Side-chain replacements in a minibinder against a DUF2383 domain-containing protein

The target is a DUF2383 domain-containing protein from Oscillospiraceae.

Target sequence: MNDKEEKDTVKLLRQCDAGIKMGIGAINDVIPKAGDADLEDILKKSVKEHEKLRSEAEQLLNSWGRVGKNPSAMAKAMSTVKTDLTLMNGTEQDAAELVSKGCSMGIDKLRQSMDKYAAADGGSRKLTRDLISAEQRLMTDLKKYL

Starting binder sequence: MYLNDEEFDAKVEELARLLREAAEAIAAKGDPDSPEGVAANERVIRRVLLELLRNYGPQGMDEYDALFWFAFDAGN

Predicted structure:
């Protein structure tokens, strides 16, 4: 283990932790506006999956003697405002499109982070790939509403 | 498109700076994660998004999405 591996591992894990927290908050903002029971179930299932990944990220950070990071207040406000305005008179399709776009943006960011933190250990990279897979599964489940 | 890629990137950076300054001013008054701080951030952000949509239509949401990453990276 070297200093670069530890630095990249912690940074990647913190990126994942903040991103998962952001995703959970964003999905939870959409759930009361989903309007369709099957869509609501898809979103709630995804929140549960994200919560397991959050726990894993924080356990890995704890094994390095580090704590995670929260998304900024401004980033949280931007997500909440976007959801409120987009879904004020929105349909199930609008909700699915909003979440699916967020998944796509999150996947792109996670792939960039893996490239940026290239020395990160195998555990952190596996967590990141598992998170990407969770986003891809959500996008797939949402396709029937698009 | 209204803006080329270079003009779009420059606009996003300008708005990111302005939003960061507003967020810093809110944080200087108290805890940005308190109910008061959350409400203050949402008020500023709502005005920015509505202005983007009014001036750029649906393409204003693309600019807003780009600004999100500046806000997200600032927190990390």
């Amino acid at each position: 283990m070297n200093d670069k591996e530890e630095k990249d591992t912690v940074k990647l894990l913190r990126q994942c932790d903040a991103g998962i927290k952001m995703g959970i908050g964003a999905i939870n903002d959409v759930i009361p506006k989903a309007g369709d029971a099957d869509l609501e179930d898809i979103l709630k299932k995804s929140v549960k999956e994200h919560e397991k990944l959050r726990s894993e990220a924080e356990q890995l950070l704890n094994s390095w003697g580090r704590v995670g990071k929260n998304p900024s207040a401004m980033a949280k406000a931007m997500s909440t405002v976007k959801t409120d305005l987009t879904l004020m008179n929105g349909t199930e399709q609008d909700a699915a499109e909003l979440v699916s776009k967020g998944c796509s943006m999150g996947i792109d960011k996670l792939r960039q982070s893996m490239d940026k933190y290239a020395a990160a250990d195998g555990g952190s990279r596996k967590l990141t790939r598992d998170l990407i897979s969770a986003e891809q599964r959500l996008m797939t489940d949402l396709k029937k509403y698009l | 498109m209204y803006l080329n890629d270079e003009e779009f990137d420059a606009k996003v950076e300008e708005l990111a700076r302005l939003l960061r300054e507003a967020a810093e001013a809110i944080a200087a008054k108290g805890d940005p994660d308190s109910p008061e701080g959350v409400a203050a951030n949402e008020r500023v952000i709502r005005r920015v998004l509505l202005e983007l949509l009014r001036n750029y239509g649906p393409q204003g949401m693309d600019e807003y999405d780009a600004l999100f990453w500046f806000a997200f990276d600032a927190g990390n």

All structures and binding effects described here are computed, not measured.

The first variant is M61L+Y64F+F68K, on binder helix 3. In the starting design, which is the parent, M61 touches target K82, Y64 touches target K82 and M78 and hydrogen-bonds to the latter's backbone, and F68 lies against target M22, A75 and M78. Predicted affinity turns out far lower, and the binder cannot be placed reliably. Putting lysine into F68's nonpolar surroundings is the likeliest cause.

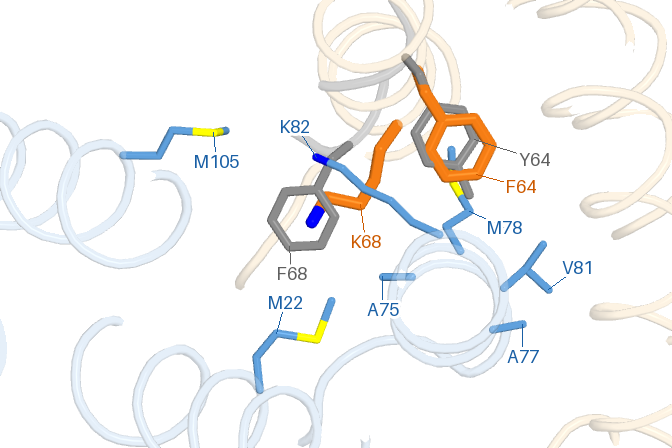
F68K and Y64F near target M22, M78 and K82, with old side chains gray, new ones orange and target residues blue. In every panel, a dashed line is a polar contact in that particular model; only those that persist from model to model count as bonds in the text.

In L19F+M61H+A71R, the outgoing L19 touches target M74 and M61 touches target K82, while A71 rests on target M74 and A75 and hydrogen-bonds through its backbone to target S72. The binding outlook is likely very negative, with no dependable pose. Arginine may be too large for the close approach that alanine allows.

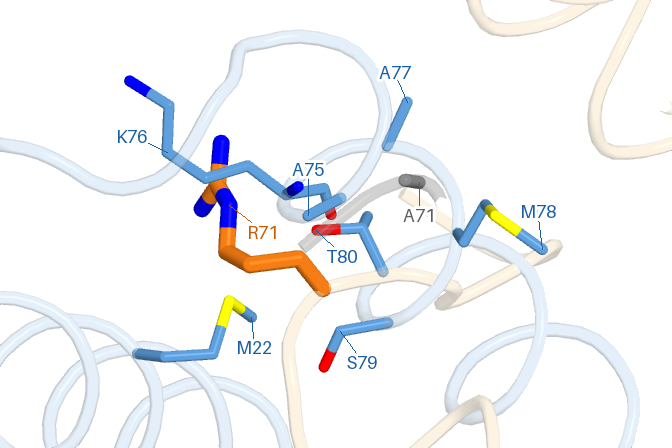
A71R, overlaid on the parent's pose, near target M22, A75 and M78.

Y64I+D65Y replaces the tyrosine lying on target M78 and K82, and an aspartate that forms a salt bridge with target K82 and touches target M105. This variant is predicted to bind far less tightly than the parent. Its placement is uncertain, but losing an aromatic ring and a charge pair together could explain the drop.

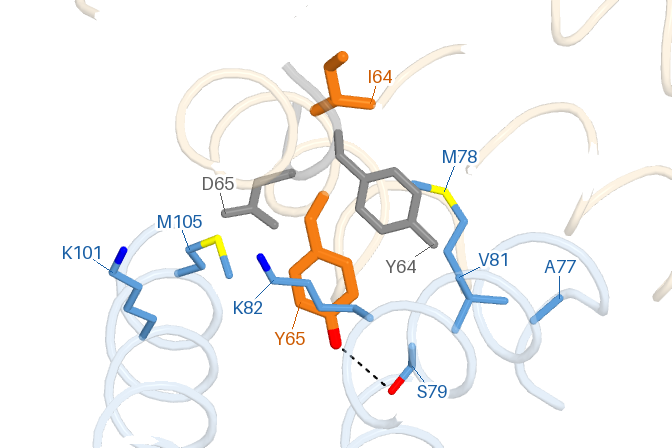
D65Y and Y64I near target M78, K82 and M105.

Y64L+W69Q+F72L changes three aromatics on binder helix 3: Y64 on target M78 and K82, W69 on target M105 and K109, and F72 on target Q15, A18 and G19. Computed affinity comes out far lower, and no convincing complex forms. The smaller side chains probably cover this surface less well.

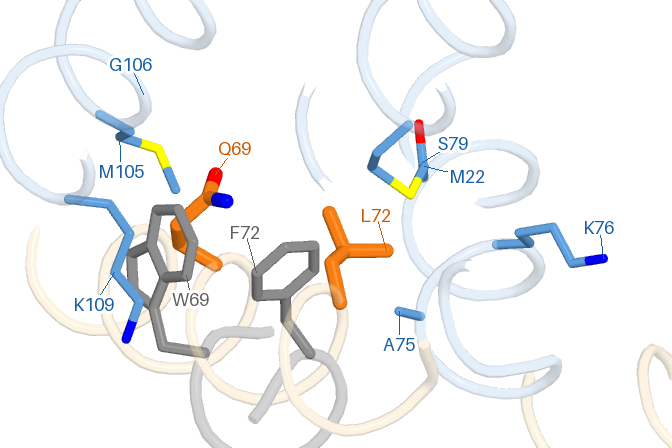
F72L and W69Q, overlaid on the parent's pose, near target M22, M105 and K109.

A23S+L49I+F72T alters each binder helix. A23 touches target M74, L49 touches target L85, and F72 covers target Q15, A18 and G19. The predicted outlook for binding is strongly negative, and the new contacts cannot be trusted. Trading a broad ring for small, polar threonine is a plausible cause, though the other replacements may contribute.

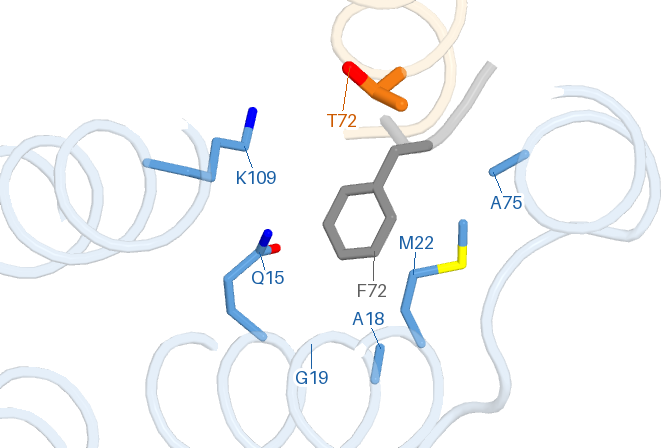
F72T near target Q15, A18 and G19.

R47D+R54D+N76D replaces two binder helix 2 arginines that make no lasting target contact, and the terminal asparagine, whose backbone hydrogen-bonds to target K69. The variant is expected to bind about as tightly as the parent, which is kept. D76 forms a salt bridge with target K69, while D47 and D54 stay unengaged. A charge pair at a mobile chain end may be worth little.

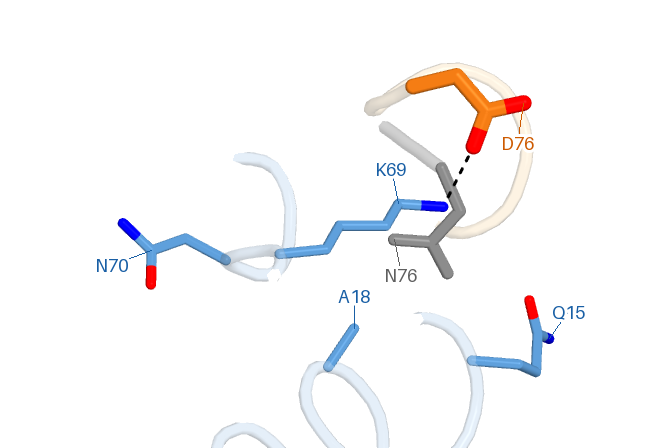
N76D near target K69 and N70.

L49V+Y64Q+F72W changes the leucine on target L85, the tyrosine on target M78 and K82, and the phenylalanine on target Q15, A18 and G19. Modelled affinity turns out far lower, without a reliable pose. Valine and glutamine offer less nonpolar surface, and tryptophan may crowd its site; these effects cannot be separated.

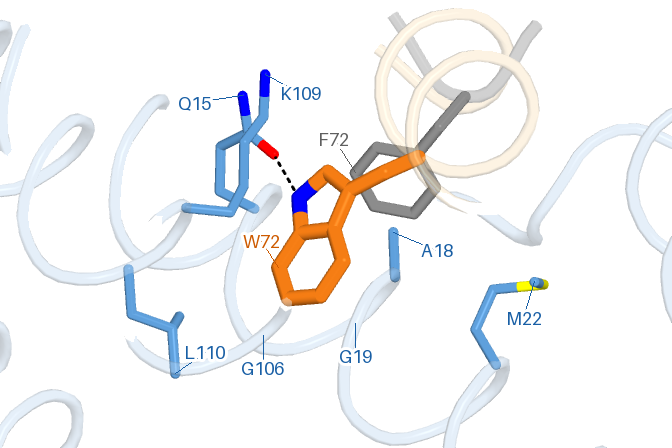
F72W near target A18, G19, M22 and K109.

In R46E+A71G, the old arginine only grazes target V81 and D84, while the alanine meets target S72, M74 and A75. The binding outlook is likely much poorer, and the binder's position is unresolved. Glycine may loosen the helix and removes a packing methyl group, while glutamate could repel target D84.

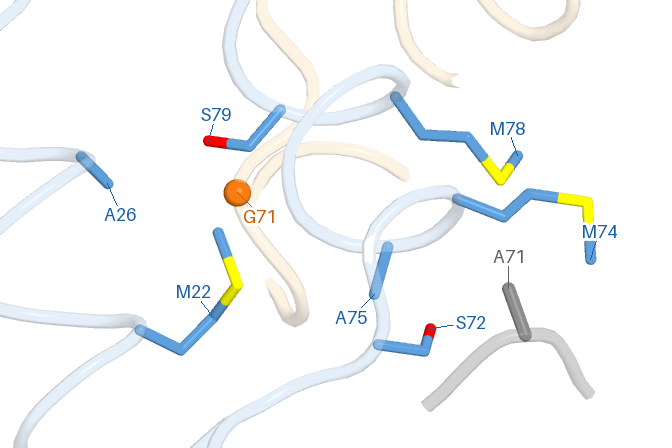
A71G, overlaid on the parent's pose, near target S72, M74 and A75.

L19I+L49T+Y64Q replaces the leucines on target M74 and L85 and the tyrosine on target M78 and K82. The variant is predicted to bind far more weakly than the parent, and no credible arrangement emerges. Polar threonine and glutamine probably suit this largely hydrophobic face of the target helix poorly.

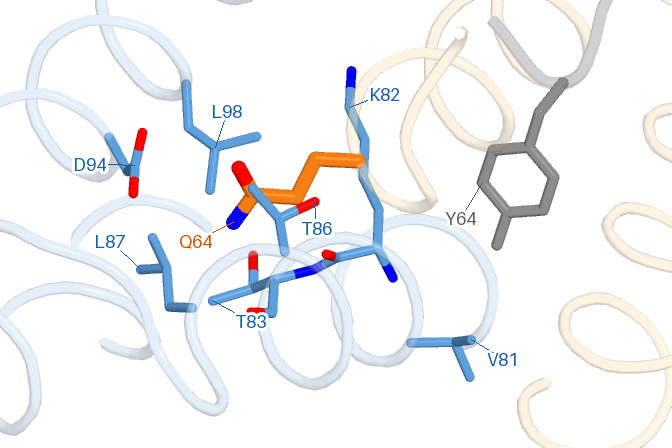
Y64Q, overlaid on the parent's pose, near target V81, K82 and T86.

L19R+I45A changes the binder helix 1 leucine on target M74 and a helix 2 isoleucine that touches target M74, A77, M78 and V81. Predicted affinity turns out higher, and this variant becomes the parent. R19 still touches target M74, and A45 keeps target A77, M78 and V81. Binder V44 now reaches target M74 and binder F72 reaches target P71, while binder L50 and Y64 lose target L85 and K82, respectively. Alanine may let the helices settle together better, although neither replacement is tested alone.

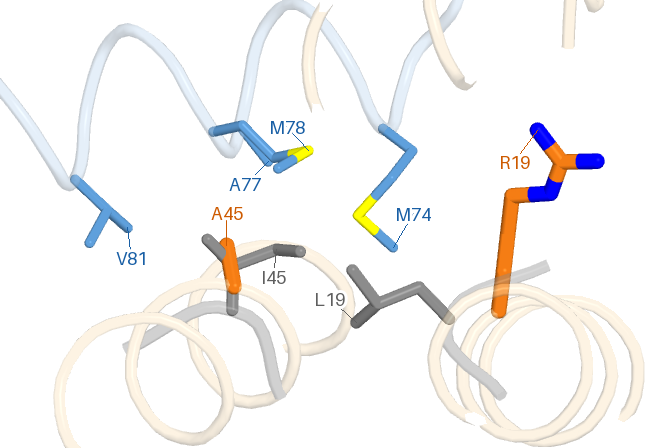
I45A and L19R near target M74, A77, M78 and V81.

In V38T+E42Q, the valine has no persistent target contact and the glutamate lies on target A77 and V81. The binding outlook is likely neutral, so the parent stays. Q42 keeps both contacts, T38 makes no stable one, and binder A45 loses target A77. Packing at position 42 apparently does not need the charge.

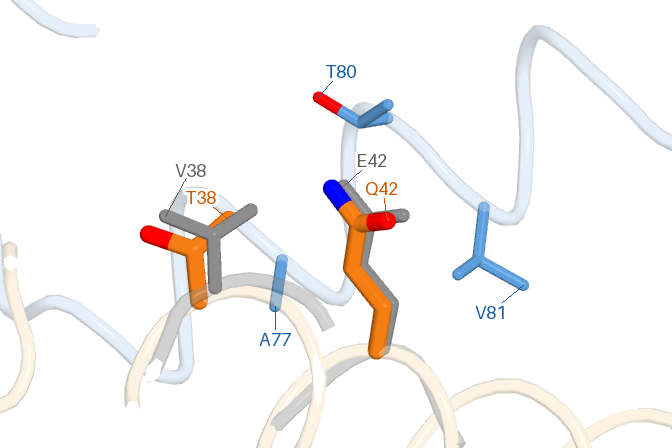
E42Q and V38T with target A77, T80 and V81.

M61D+Y64F+N76D replaces the methionine on target K82, the tyrosine that touches and hydrogen-bonds to target M78, and an asparagine now just brushing target S72. The variant is expected to bind about as tightly as the parent and is not carried forward. D61 forms a salt bridge with target K82, F64 lies on target M78 and K82, and D76 touches target S72 and hydrogen-bonds to the backbone of target A73. The tyrosine hydroxyl seems dispensable, unless the new polar contacts offset its loss.

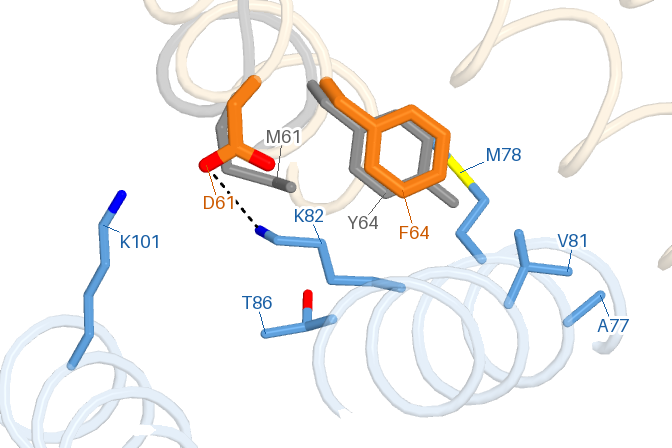
Y64F and M61D near target M78, V81 and K82.

R19L+K29R+N76D reverts the arginine on target M74, changes a lysine with no lasting target contact, and replaces the asparagine near target S72. Computed affinity comes out higher, making this the parent. L19 touches target M74 and M78, D76 hydrogen-bonds to the backbone of target N70, and R29 remains unengaged. Binder A23, P32 and E42 gain contacts with target M74, A73 and T80, respectively. Leucine plausibly suits the methionines better than arginine does, and both earlier variants containing N76D are neutral, but the credit remains uncertain.

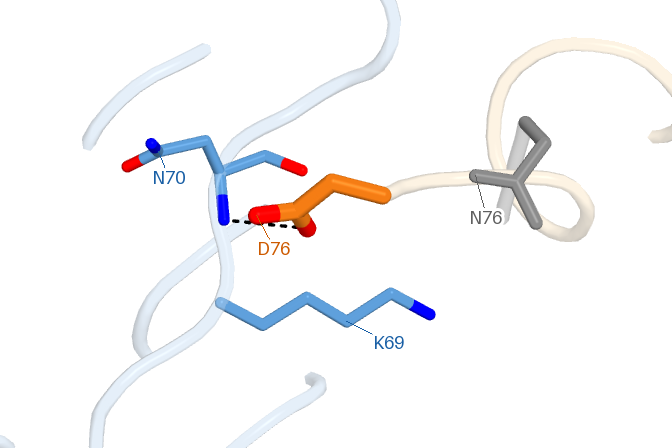
N76D near target K69 and N70, with the previous binder overlaid on the new pose.

L19A+L49A replaces the leucine on target M74 and M78 and the leucine on target L85. The predicted binding outlook is strongly negative. A19 scarcely reaches target M74, A49 only skims target V81 and L85, and binder A23 loses target M74. Alanine appears too short to span these gaps.

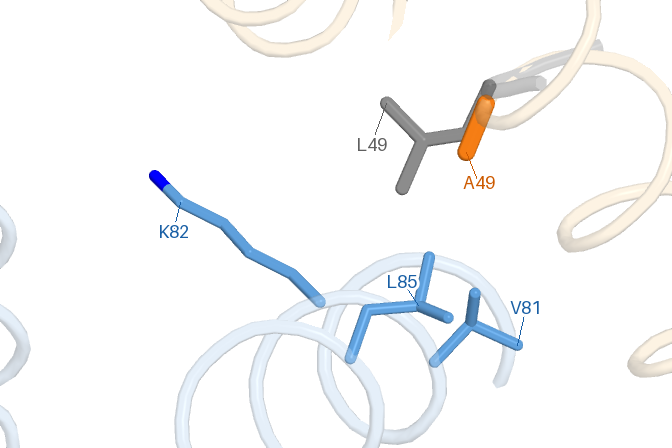
L49A near target V81, K82 and L85.

In D5P+E42Q+E63L, only E42 has consistent contacts, with target A77, T80 and V81. The variant is predicted to bind more tightly than the parent and takes its place. Q42 keeps target A77 and V81, P5 and L63 make no stable target contact, and binder L67 gains target M78. The contacts do not clearly explain the gain. Since V38T+E42Q is neutral, an indirect effect of the other two replacements on shape or charge is possible.

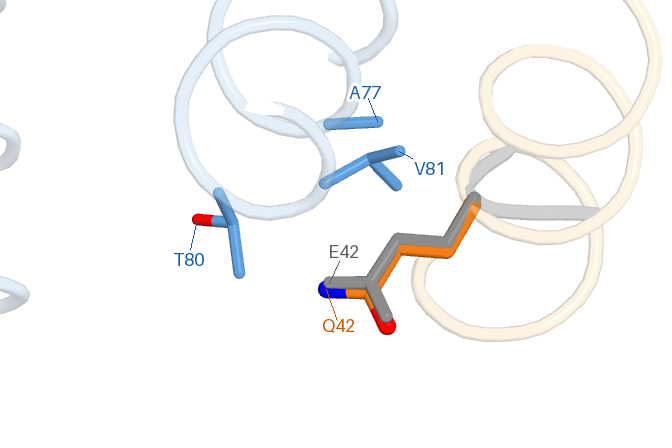
E42Q near target A77, T80 and V81.

L49W+L50F+L67Y puts aromatics in place of three leucines, the first two on target L85 and the third on target M78. Predicted affinity turns out lower, and the parent is kept. All three retain their partners, W49 adds target K82, and binder F68 gains target S79. However, binder P32 and M61 lose target A73 and K82, respectively, and binder A71 loses its hydrogen bond to target S72. The added bulk probably shifts the binder out of its close fit.

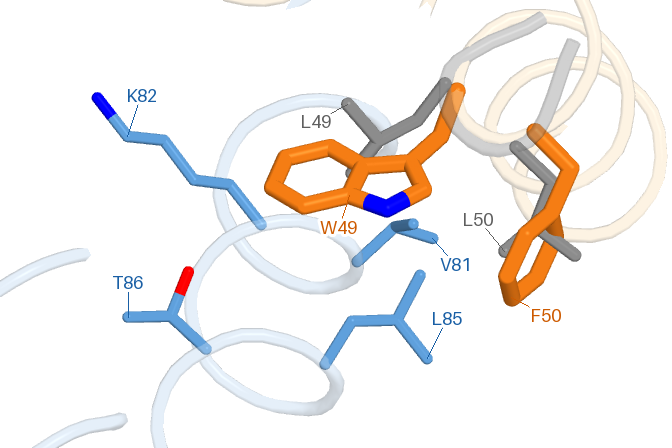
L49W and L50F near target V81, K82 and L85.

The best design is D5P+K29R+E42Q+I45A+E63L+N76D. It has a confidently modelled interface and is predicted to bind far better than the start.

Final binder sequence: MYLNPEEFDAKVEELARLLREAAEAIAARGDPDSPEGVAANQRVARRVLLELLRNYGPQGMDLYDALFWFAFDAGD

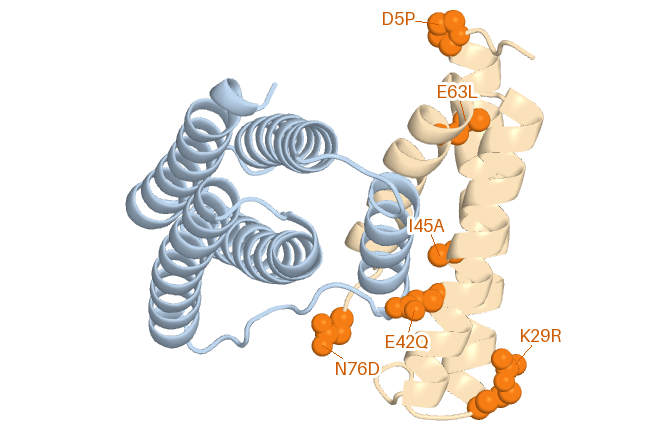
The final complex, with the target pale blue, the binder pale orange and side chains that differ from the start as orange spheres.

The predictions favor a closely fitted nonpolar surface over target M74, A77, M78, V81 and L85. On the binder, that means leucine at 19, 49, 50 and 67 and alanine at 45 and 71, with either glutamate or glutamine at 42. They also favor keeping the aromatics of binder helix 3: tyrosine or phenylalanine at 64 against target M78, F68 against target M22, A75 and M78, W69 against target M105 and K109, and F72 over target A18, G19 and M22. Binder D33, D65 and D73 pair with target K76, K82 and K109 in the final model, whereas variants adding salt bridges at binder 61 or 76 bring no predicted gain.

The predictions disfavor variants that shorten both binder leucines 19 and 49, enlarge 49, 50 and 67 together, remove the helix 3 rings, or put arginine or glycine at 71. Every variant combines replacements, so each preference for a single position remains an inference.